# Nanobody Against SdpR: Reading an Interface Change by Change

SdpR is a bacterial transcriptional repressor, a protein that turns genes down by binding DNA. The chain modelled here may be only one domain of it.

Target, SdpR: MNEVFKALSDPTRRRIIQLLGHGERTAGELAASFDMTKPSMSHHFAVLKEAGLIVSRREGQQIFYALNTTVMEDVLARIWDLFGGAESKGRSDT

The site centers on a target helix running from T69 to W80, which offers a mix of surfaces: acidic E73 and D74, greasy M72, L76 and A77, and the broad aromatic W80. Beside it lie G21 and H22 from another helix, and L67 from a strand.

The binder is a nanobody, a single antibody domain that grips mainly through three loops, CDR1, CDR2 and CDR3. Residues are numbered sequentially along each chain, not by an antibody scheme.

Starting nanobody: QVQLQESGGGSVQAGGSLKLSCAASGRDLFLFSIGWFRQAPGQDREFVATIGLRRRTDYADSVKGRFTISRDNAKNTGYLQMNSLKPEDTAVYYCAAGPPRRSRSESYYPYWGQGTQVTVSS

Modelled complex:
Amino acid sequence: MNEVFKALSDPTRRRIIQLLGHGERTAGELAASFDMTKPSMSHHFAVLKEAGLIVSRREGQQIFYALNTTVMEDVLARIWDLFGGAESKGRSDT
Amino acid sequence: QVQLQESGGGSVQAGGSLKLSCAASGRDLFLFSIGWFRQAPGQDREFVATIGLRRRTDYADSVKGRFTISRDNAKNTGYLQMNSLKPEDTAVYYCAAGPPRRSRSESYYPYWGQGTQVTVSS
């Protein structure tokens, strides 16, 4: 869990997760969404992969990234326990 | 907070099909499980179908084999395909969103749409 939070402490990596939440993307598509060098983007991908948050597959000459839905489910459930539960308790004053 | 809007309801003859949509706004739907519930007049709201982040599904016995729940995270939308509709399927159908693991329990879902009417005539 600490590795996951460390990986998500960076705003670029959080944005990568958000983009991948809408579907898988190529490394090129992700890089095009940011004003960054390829080595900088590759570092972010490596950090997210090491934390288990994303997976990759090769299709021809392209690398596709997707969310690891098993890890994401666990992470989001824990976040719900910390924060979303208070918002989601159906409080009458909302 | 997430806002949910159902669409695709209407009237259909028995044996027909409808596809309901649940469009999300405010937050990305990939953060949530999606549930469909229904309520006929004078009845308690009942579970219909649910789908989690891993796309594992569960269905009420009364709709199993006839209804299919799905999600399209790219469009921020959940779906309920309803085939072989029966008059007893007549109800207001509600979309719900909750924590990422799926559940049959309506109390699991803090966010609800306004509902869409489905009427199946004999």

Every structure and every verdict below comes from computation; nothing here was measured at the bench. Each variant is compared with the baseline, the best design so far.

## R54S

R54 sits in CDR2. In the starting design it lies against the target's T69, T70 and E73, with a hydrogen bond to T70. The change swaps a long, positive side chain for a small, polar one.

The grip of the R54S variant on the target is predicted to tighten, and S54 joins the baseline. The pose shifts: S54 now hydrogen-bonds to E73 through both its side chain and its backbone, and neighboring L53 gains a backbone hydrogen bond to E73 too. Probably a short hydroxyl suits this spot better than a bulky charge, even beside an acid.

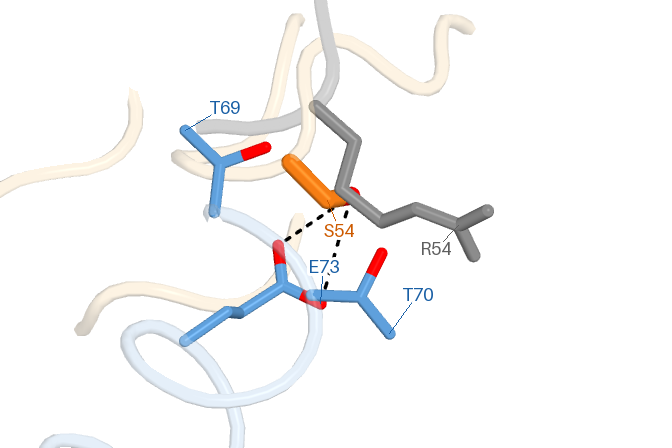
Close-up of R54S, with the old side chain in gray, the new one in orange and the target's T69, T70 and E73 in blue. Each close-up shows one of several predicted models, with close polar atoms joined by dashes; the text goes by what most predictions agree on, which may be fewer bonds.

## F30W

F30, in CDR1, rests against the target's G21 and L67. Tryptophan keeps the aromatic character and adds size.

F30W appears beneficial to binding in the model, and W30 is carried forward. It still covers G21 and L67 and now reaches H22 and M72 as well. The likely reason is simply more aromatic surface over a largely greasy patch.

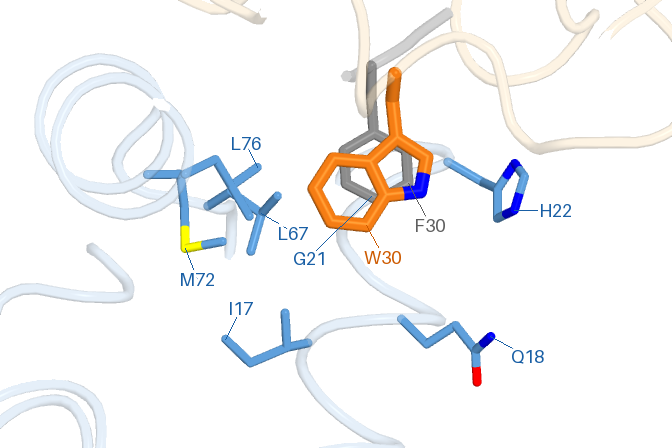
Close-up of F30W beside target residues including G21, H22, L67 and M72.

## R101K/R102L

Both residues are in CDR3. R101 touches the target's E73 and A77 and forms a salt bridge with D74; R102 has no steady contact. The variant shortens the first side chain but keeps its charge, and makes the second greasy.

R101K/R102L leaves the predicted hold on the target looser than the baseline's, so both arginines stay. K101 keeps only A77, L102 still finds no steady partner, and CDR2 loses some contacts. The missing salt bridge to D74 is a plausible cause, though the paired changes can't be separated.

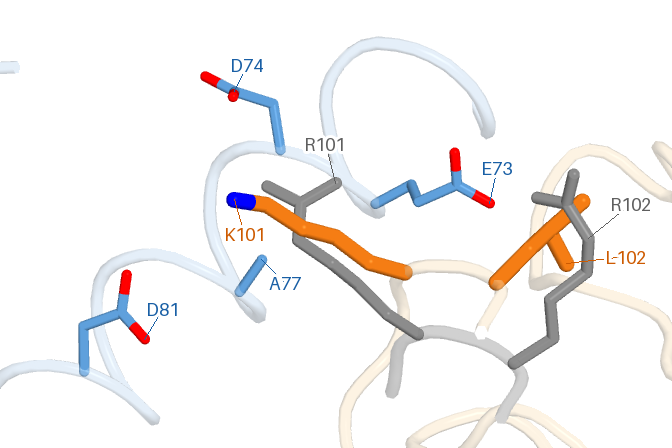
Close-up of R101K/R102L near the target's E73, D74, A77 and D81.

## P99I

P99, in CDR3, sits against the target's W80. Isoleucine is also greasy, but it is branched and lacks proline's rigid ring.

The grip of the P99I variant is predicted to loosen severely, and P99 stays. I99 still meets W80, yet the pose shifts and CDR2 gives up contacts with T69 and E73. The contact at the changed position doesn't explain so large a drop; the lost ring may matter.

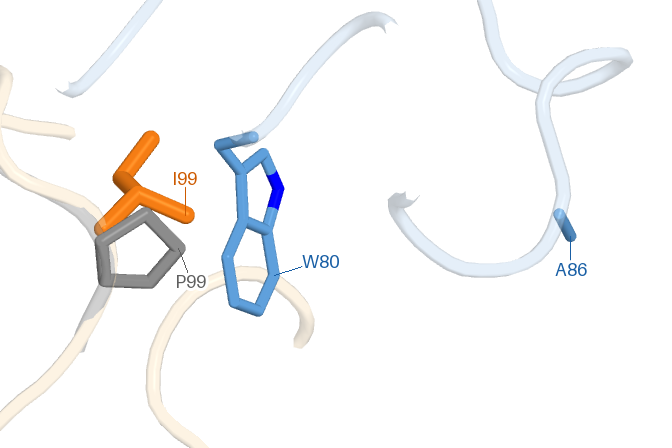
Close-up of P99I near the target's W80 and A86.

## G52S

G52, in CDR2, comes only marginally near the target's E73. Serine adds a small hydroxyl.

G52S appears beneficial to binding, according to the prediction, and S52 enters the baseline. It hydrogen-bonds to E73, and S54 now also meets T69. A small polar group facing an acid is a sensible match.

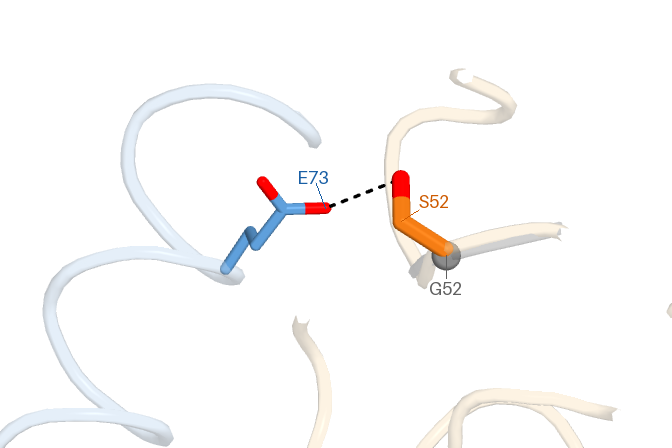
Close-up of G52S beside the target's E73.

## S54R/P99L

This variant restores the original arginine in CDR2 and puts leucine in CDR3. In the baseline, S54 touches the target's T69 and E73 and hydrogen-bonds to E73, while P99 covers W80.

S54R/P99L leaves the computed hold far looser than the baseline's, and neither change is kept. The model can't place either new residue reliably, so there are no contacts to interpret. Arginine's bulk may again be unwelcome at 54, but the effects of the two changes remain tangled.

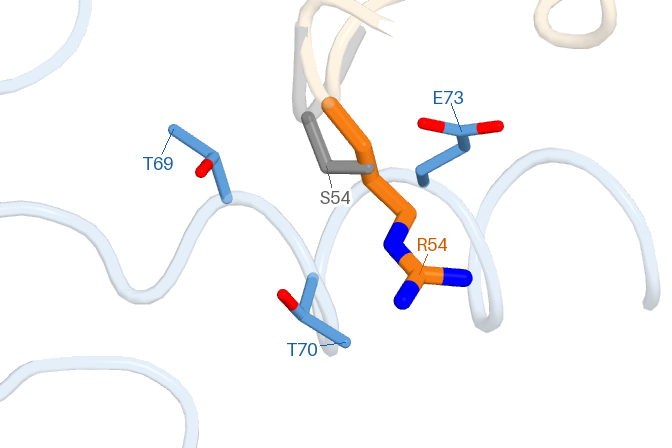
Close-up of S54R near the target's T69, T70 and E73.

## P100K

P100, in CDR3, nestles among the target's E73, L76, A77 and W80. Lysine is long, flexible and positive.

The grip of the P100K variant is predicted to loosen drastically, so P100 remains. No dependable placement emerges for K100. A charged side chain is a likely mismatch for L76, A77 and W80, whatever E73 might offer it.

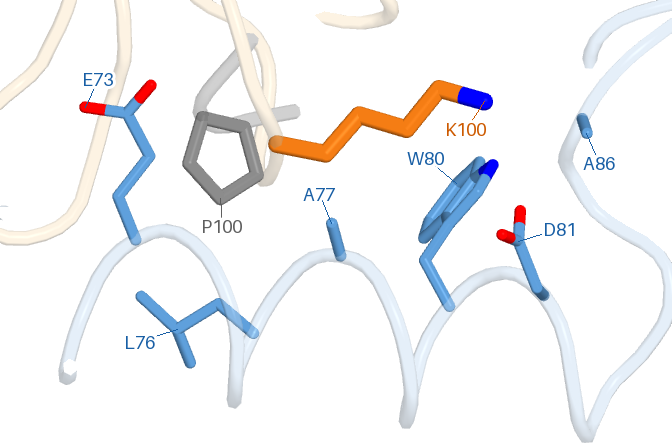
Close-up of P100K among target residues including E73, L76, A77 and W80.

## P100M

Here the same proline, with the same four target neighbors, becomes methionine: greasy, but long and flexible.

P100M appears strongly detrimental to binding in the model, and the baseline is unchanged. M100 keeps L76 and W80 but loses E73 and A77. Nearby, R101 trades its salt bridge with D74 for one with D81, while R56 gains one with E73. Greasiness alone seems not to replace proline's compact fit.

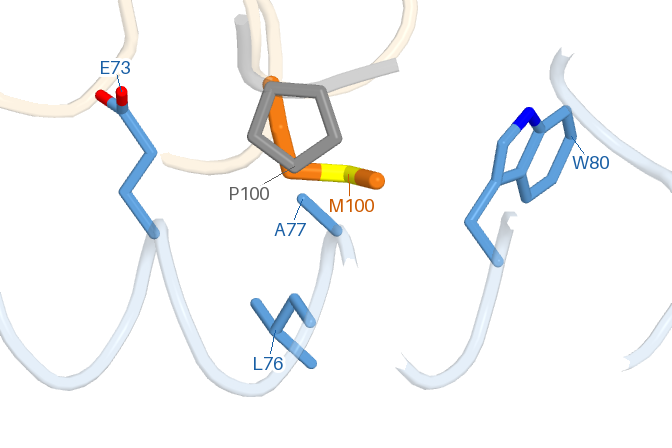
Close-up of P100M beside the target's E73, L76, A77 and W80.

## P100L

Leucine is another greasy option at 100, bulkier than the proline that touches the target's E73, L76, A77 and W80.

P100L leaves the predicted hold on the target much looser than before, and proline stays. The pose around L100 is too uncertain to read. As with methionine, a greasy character is apparently not enough here.

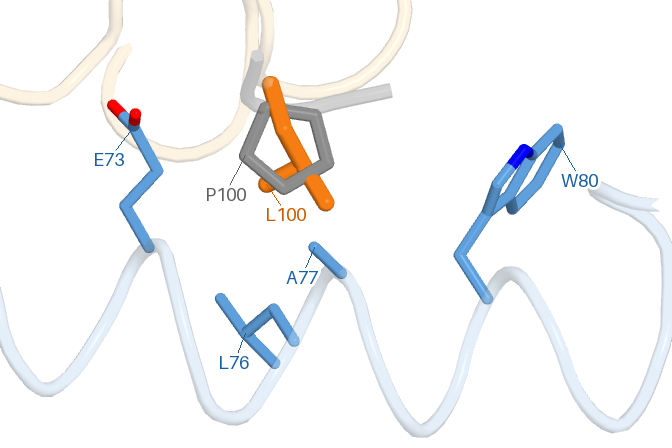
Close-up of P100L beside the target's E73, L76, A77 and W80.

## S54P

S54 meets the target's T69 and E73, and hydrogen-bonds to E73 through side chain and backbone. Proline is similarly small but has no hydroxyl.

The grip of the S54P variant is predicted to loosen by a wide margin, and S54 stays. The model offers no trustworthy position for P54. Losing the hydroxyl that serves E73 is a likely part of the problem.

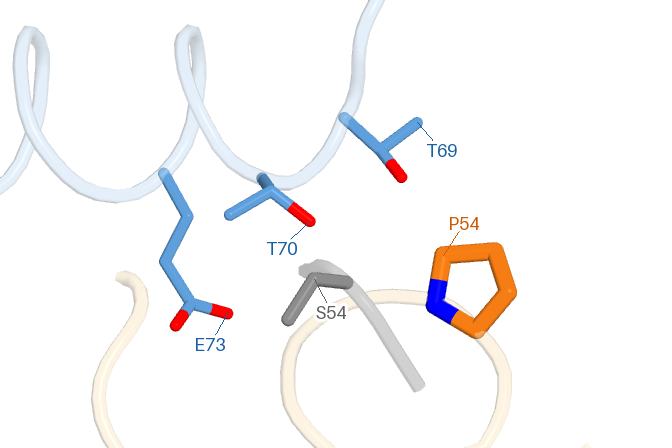
Close-up of S54P, laid onto the earlier design's pose, with the target's T69, T70 and E73.

## P100G/Y108N

This CDR3 pair strips the side chain from P100, which contacts the target's E73, L76, A77 and W80, and trims Y108, which only grazes E87.

P100G/Y108N appears heavily detrimental to binding, as modelled, and neither change is adopted. G100 retains just a faint contact with E73, while N108 grazes E87 much as tyrosine did. R101 also swaps D74 for D81. The lost surface at 100 is a natural suspect, but this variant alone can't prove it.

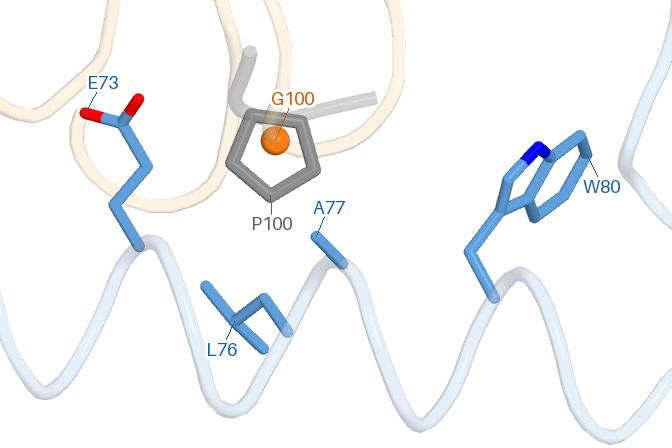
Close-up of P100G near the target's E73, L76, A77 and W80.

## D28H/S107R

D28, in CDR1, touches the target's H22 and hydrogen-bonds to it. S107, in CDR3, lies at the margin near E87. The variant replaces an acid with histidine and a small polar residue with a large positive one.

D28H/S107R leaves the expected hold somewhere short of the baseline's, a plain loss, so D28 and S107 stay. H28 keeps both the contact and the hydrogen bond with H22, and R107 makes only fleeting contact with S88 and K89. These contacts don't explain the result, nor say which change is responsible.

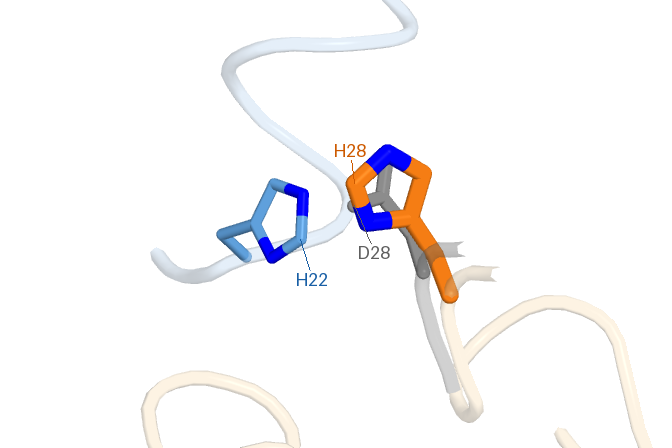
Close-up of D28H beside the target's H22.

## S52R

S52 hydrogen-bonds to the target's E73. Arginine offers that acid a full positive charge.

The grip of the S52R variant is predicted to loosen greatly, and serine is retained. R52 does form a salt bridge with E73, but L53 loses its backbone hydrogen bond to the same residue. The larger side chain probably costs more in this crowded spot than its charge returns.

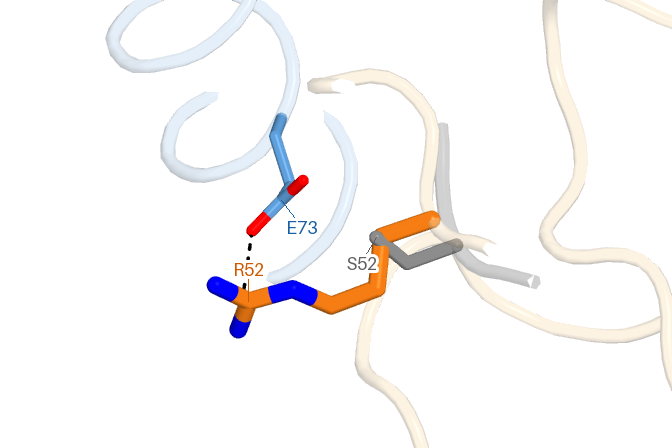
Close-up of S52R beside the target's E73.

## L53Y/S54E

In CDR2, L53 covers the target's T69, M72 and E73 and makes a backbone hydrogen bond to E73; S54 touches T69 and hydrogen-bonds to E73. The variant brings in a larger aromatic and an acid.

L53Y/S54E appears profoundly detrimental to binding in the prediction, and both original residues stay. Neither replacement settles into a reliable position. A glutamate facing E73 would set like charges together, a likely fault, though tyrosine's share is unknown.

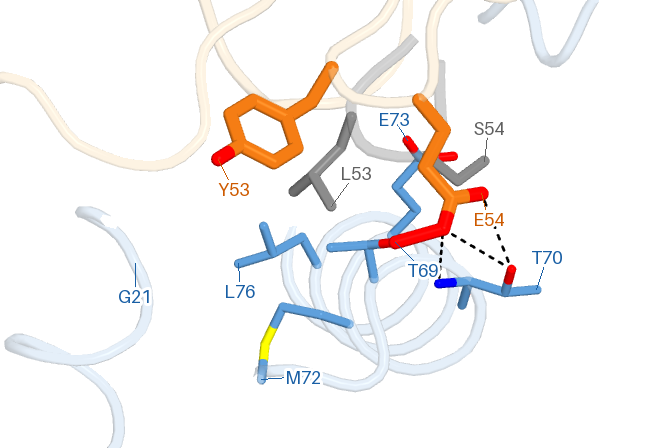
Close-up of L53Y/S54E near target residues including T69, M72 and E73.

## R101L

R101 touches the target's E73 and A77 and pairs with D74. Leucine removes the charge, this time with R102 left alone.

R101L leaves the modelled hold looser than the baseline's, so arginine stays. L101 still meets E73 and A77, and R56 even gains a salt bridge with E73, but the pairing with D74 is gone. That loss is the probable reason.

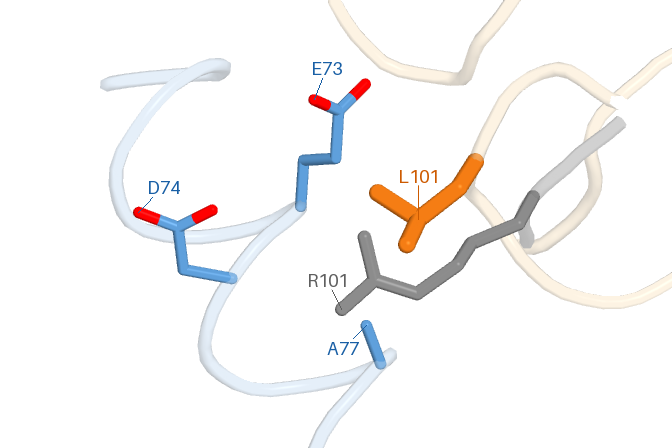
Close-up of R101L beside the target's E73, D74 and A77.

## P100G

This is the glycine change on its own, with Y108 intact. P100 still contacts the target's E73, L76, A77 and W80 in the baseline.

The grip of the P100G variant is predicted to loosen markedly, and proline holds its place. G100 keeps only a trace of contact with E73; W30 loses M72, and L53 loses its backbone hydrogen bond. With no side chain, glycine can't cover the greasy surface, and here that cost appears without any help from Y108N.

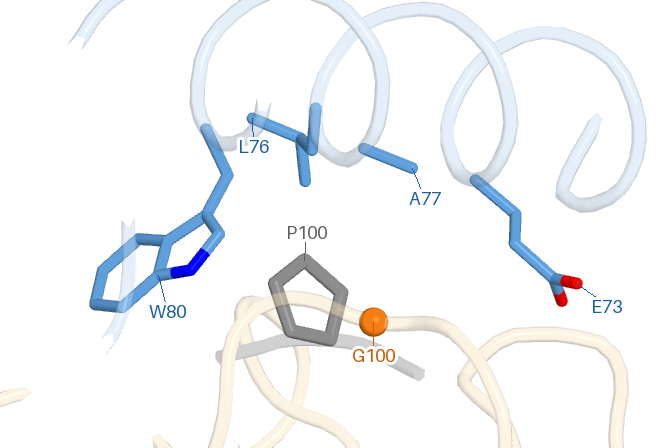
Close-up of the single change P100G beside the target's E73, L76, A77 and W80.

## S52K

Lysine offers the target's E73, now hydrogen-bonded to S52, a positive charge on a slimmer side chain than arginine's.

S52K appears severely detrimental to binding, by the model's reckoning, and S52 stays. K52 gains a salt bridge with E73, yet S54 loses T69, P100 loses E73, and R101 turns from D74 to D81. As with arginine, the new charge seems not to repay the disturbance around it.

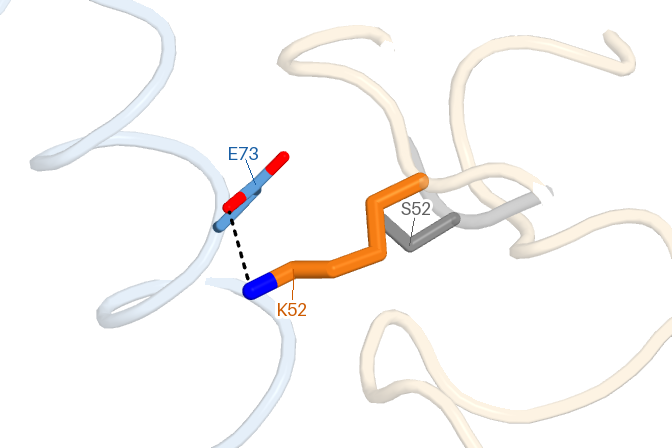
Close-up of S52K beside the target's E73.

## L31P/S107K

L31, in CDR1, only skims the target's L76, and S107, in CDR3, only skims E87. The variant puts proline at the first and lysine at the second.

L31P/S107K leaves the predicted hold on the target tighter than the baseline's, and both changes are adopted. P31 still only skims L76. K107 lies against K89 and forms backbone hydrogen bonds with K89 and G90, while W30 gains L76. The new CDR3 contacts probably help, despite the like charges of K107 and K89, but L31P can't be ruled in or out.

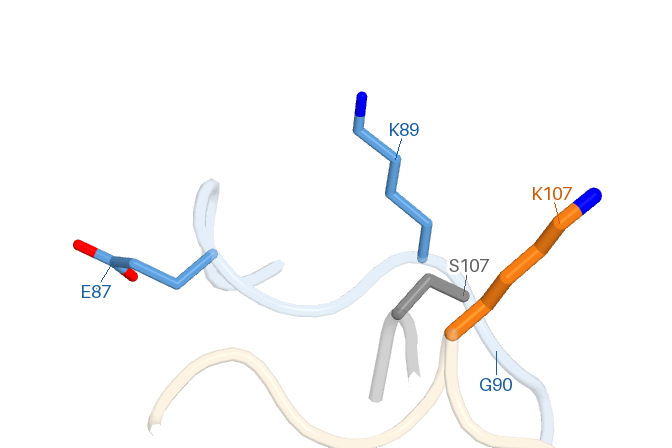
Close-up of S107K near the target's E87, K89 and G90.

## The best design

The overall best is this last variant, carrying F30W, L31P, G52S, R54S and S107K. Its binding is predicted to be far better than the starting design's.

Final nanobody: QVQLQESGGGSVQAGGSLKLSCAASGRDLWPFSIGWFRQAPGQDREFVATISLSRRTDYADSVKGRFTISRDNAKNTGYLQMNSLKPEDTAVYYCAAGPPRRSRSEKYYPYWGQGTQVTVSS

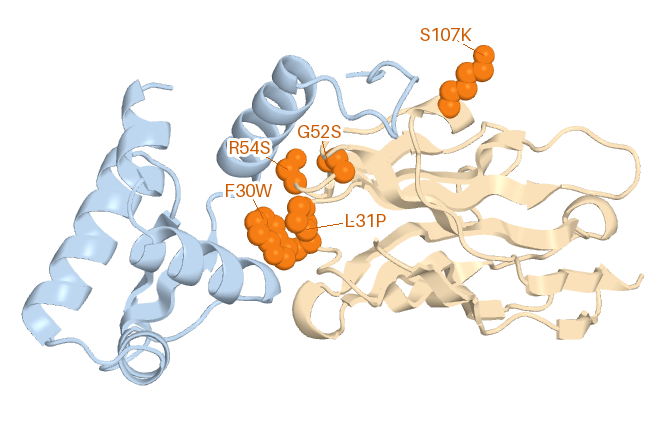
The whole final complex, with the target in pale blue, the binder in pale orange and the side chains that differ from the start as orange spheres.

## What this target wants from a binder

The predictions favor a binder that treats E73 gently. At CDR2 positions 52 and 54, small serines hydrogen-bond to it. Arginine and lysine at 52 fare much worse despite their salt bridges, and proline at 54 also fails. Between the serines, L53 adds greasy contact and a backbone hydrogen bond; its one replacement was tested only alongside S54E.

At position 30, a broad aromatic is favored, with tryptophan covering G21, L67, M72 and L76 better than phenylalanine.

In CDR3, P100 is the least forgiving position: lysine, methionine, leucine and glycine are all predicted to be far worse. Keep P99 against W80 too, since isoleucine fails there and leucine fails in a paired variant. At 101, keep an arginine to pair with D74; leucine loses ground, as does lysine when combined with R102L.

Finally, the target's loop from S88 to D93 is worth reaching. In the final model, K107 and Y108 make backbone hydrogen bonds there, and S103 adds side-chain ones to D93 and the backbone of R91. The case for lysine at 107 remains tentative, because it arrived with L31P, and arginine there was tried only with D28H.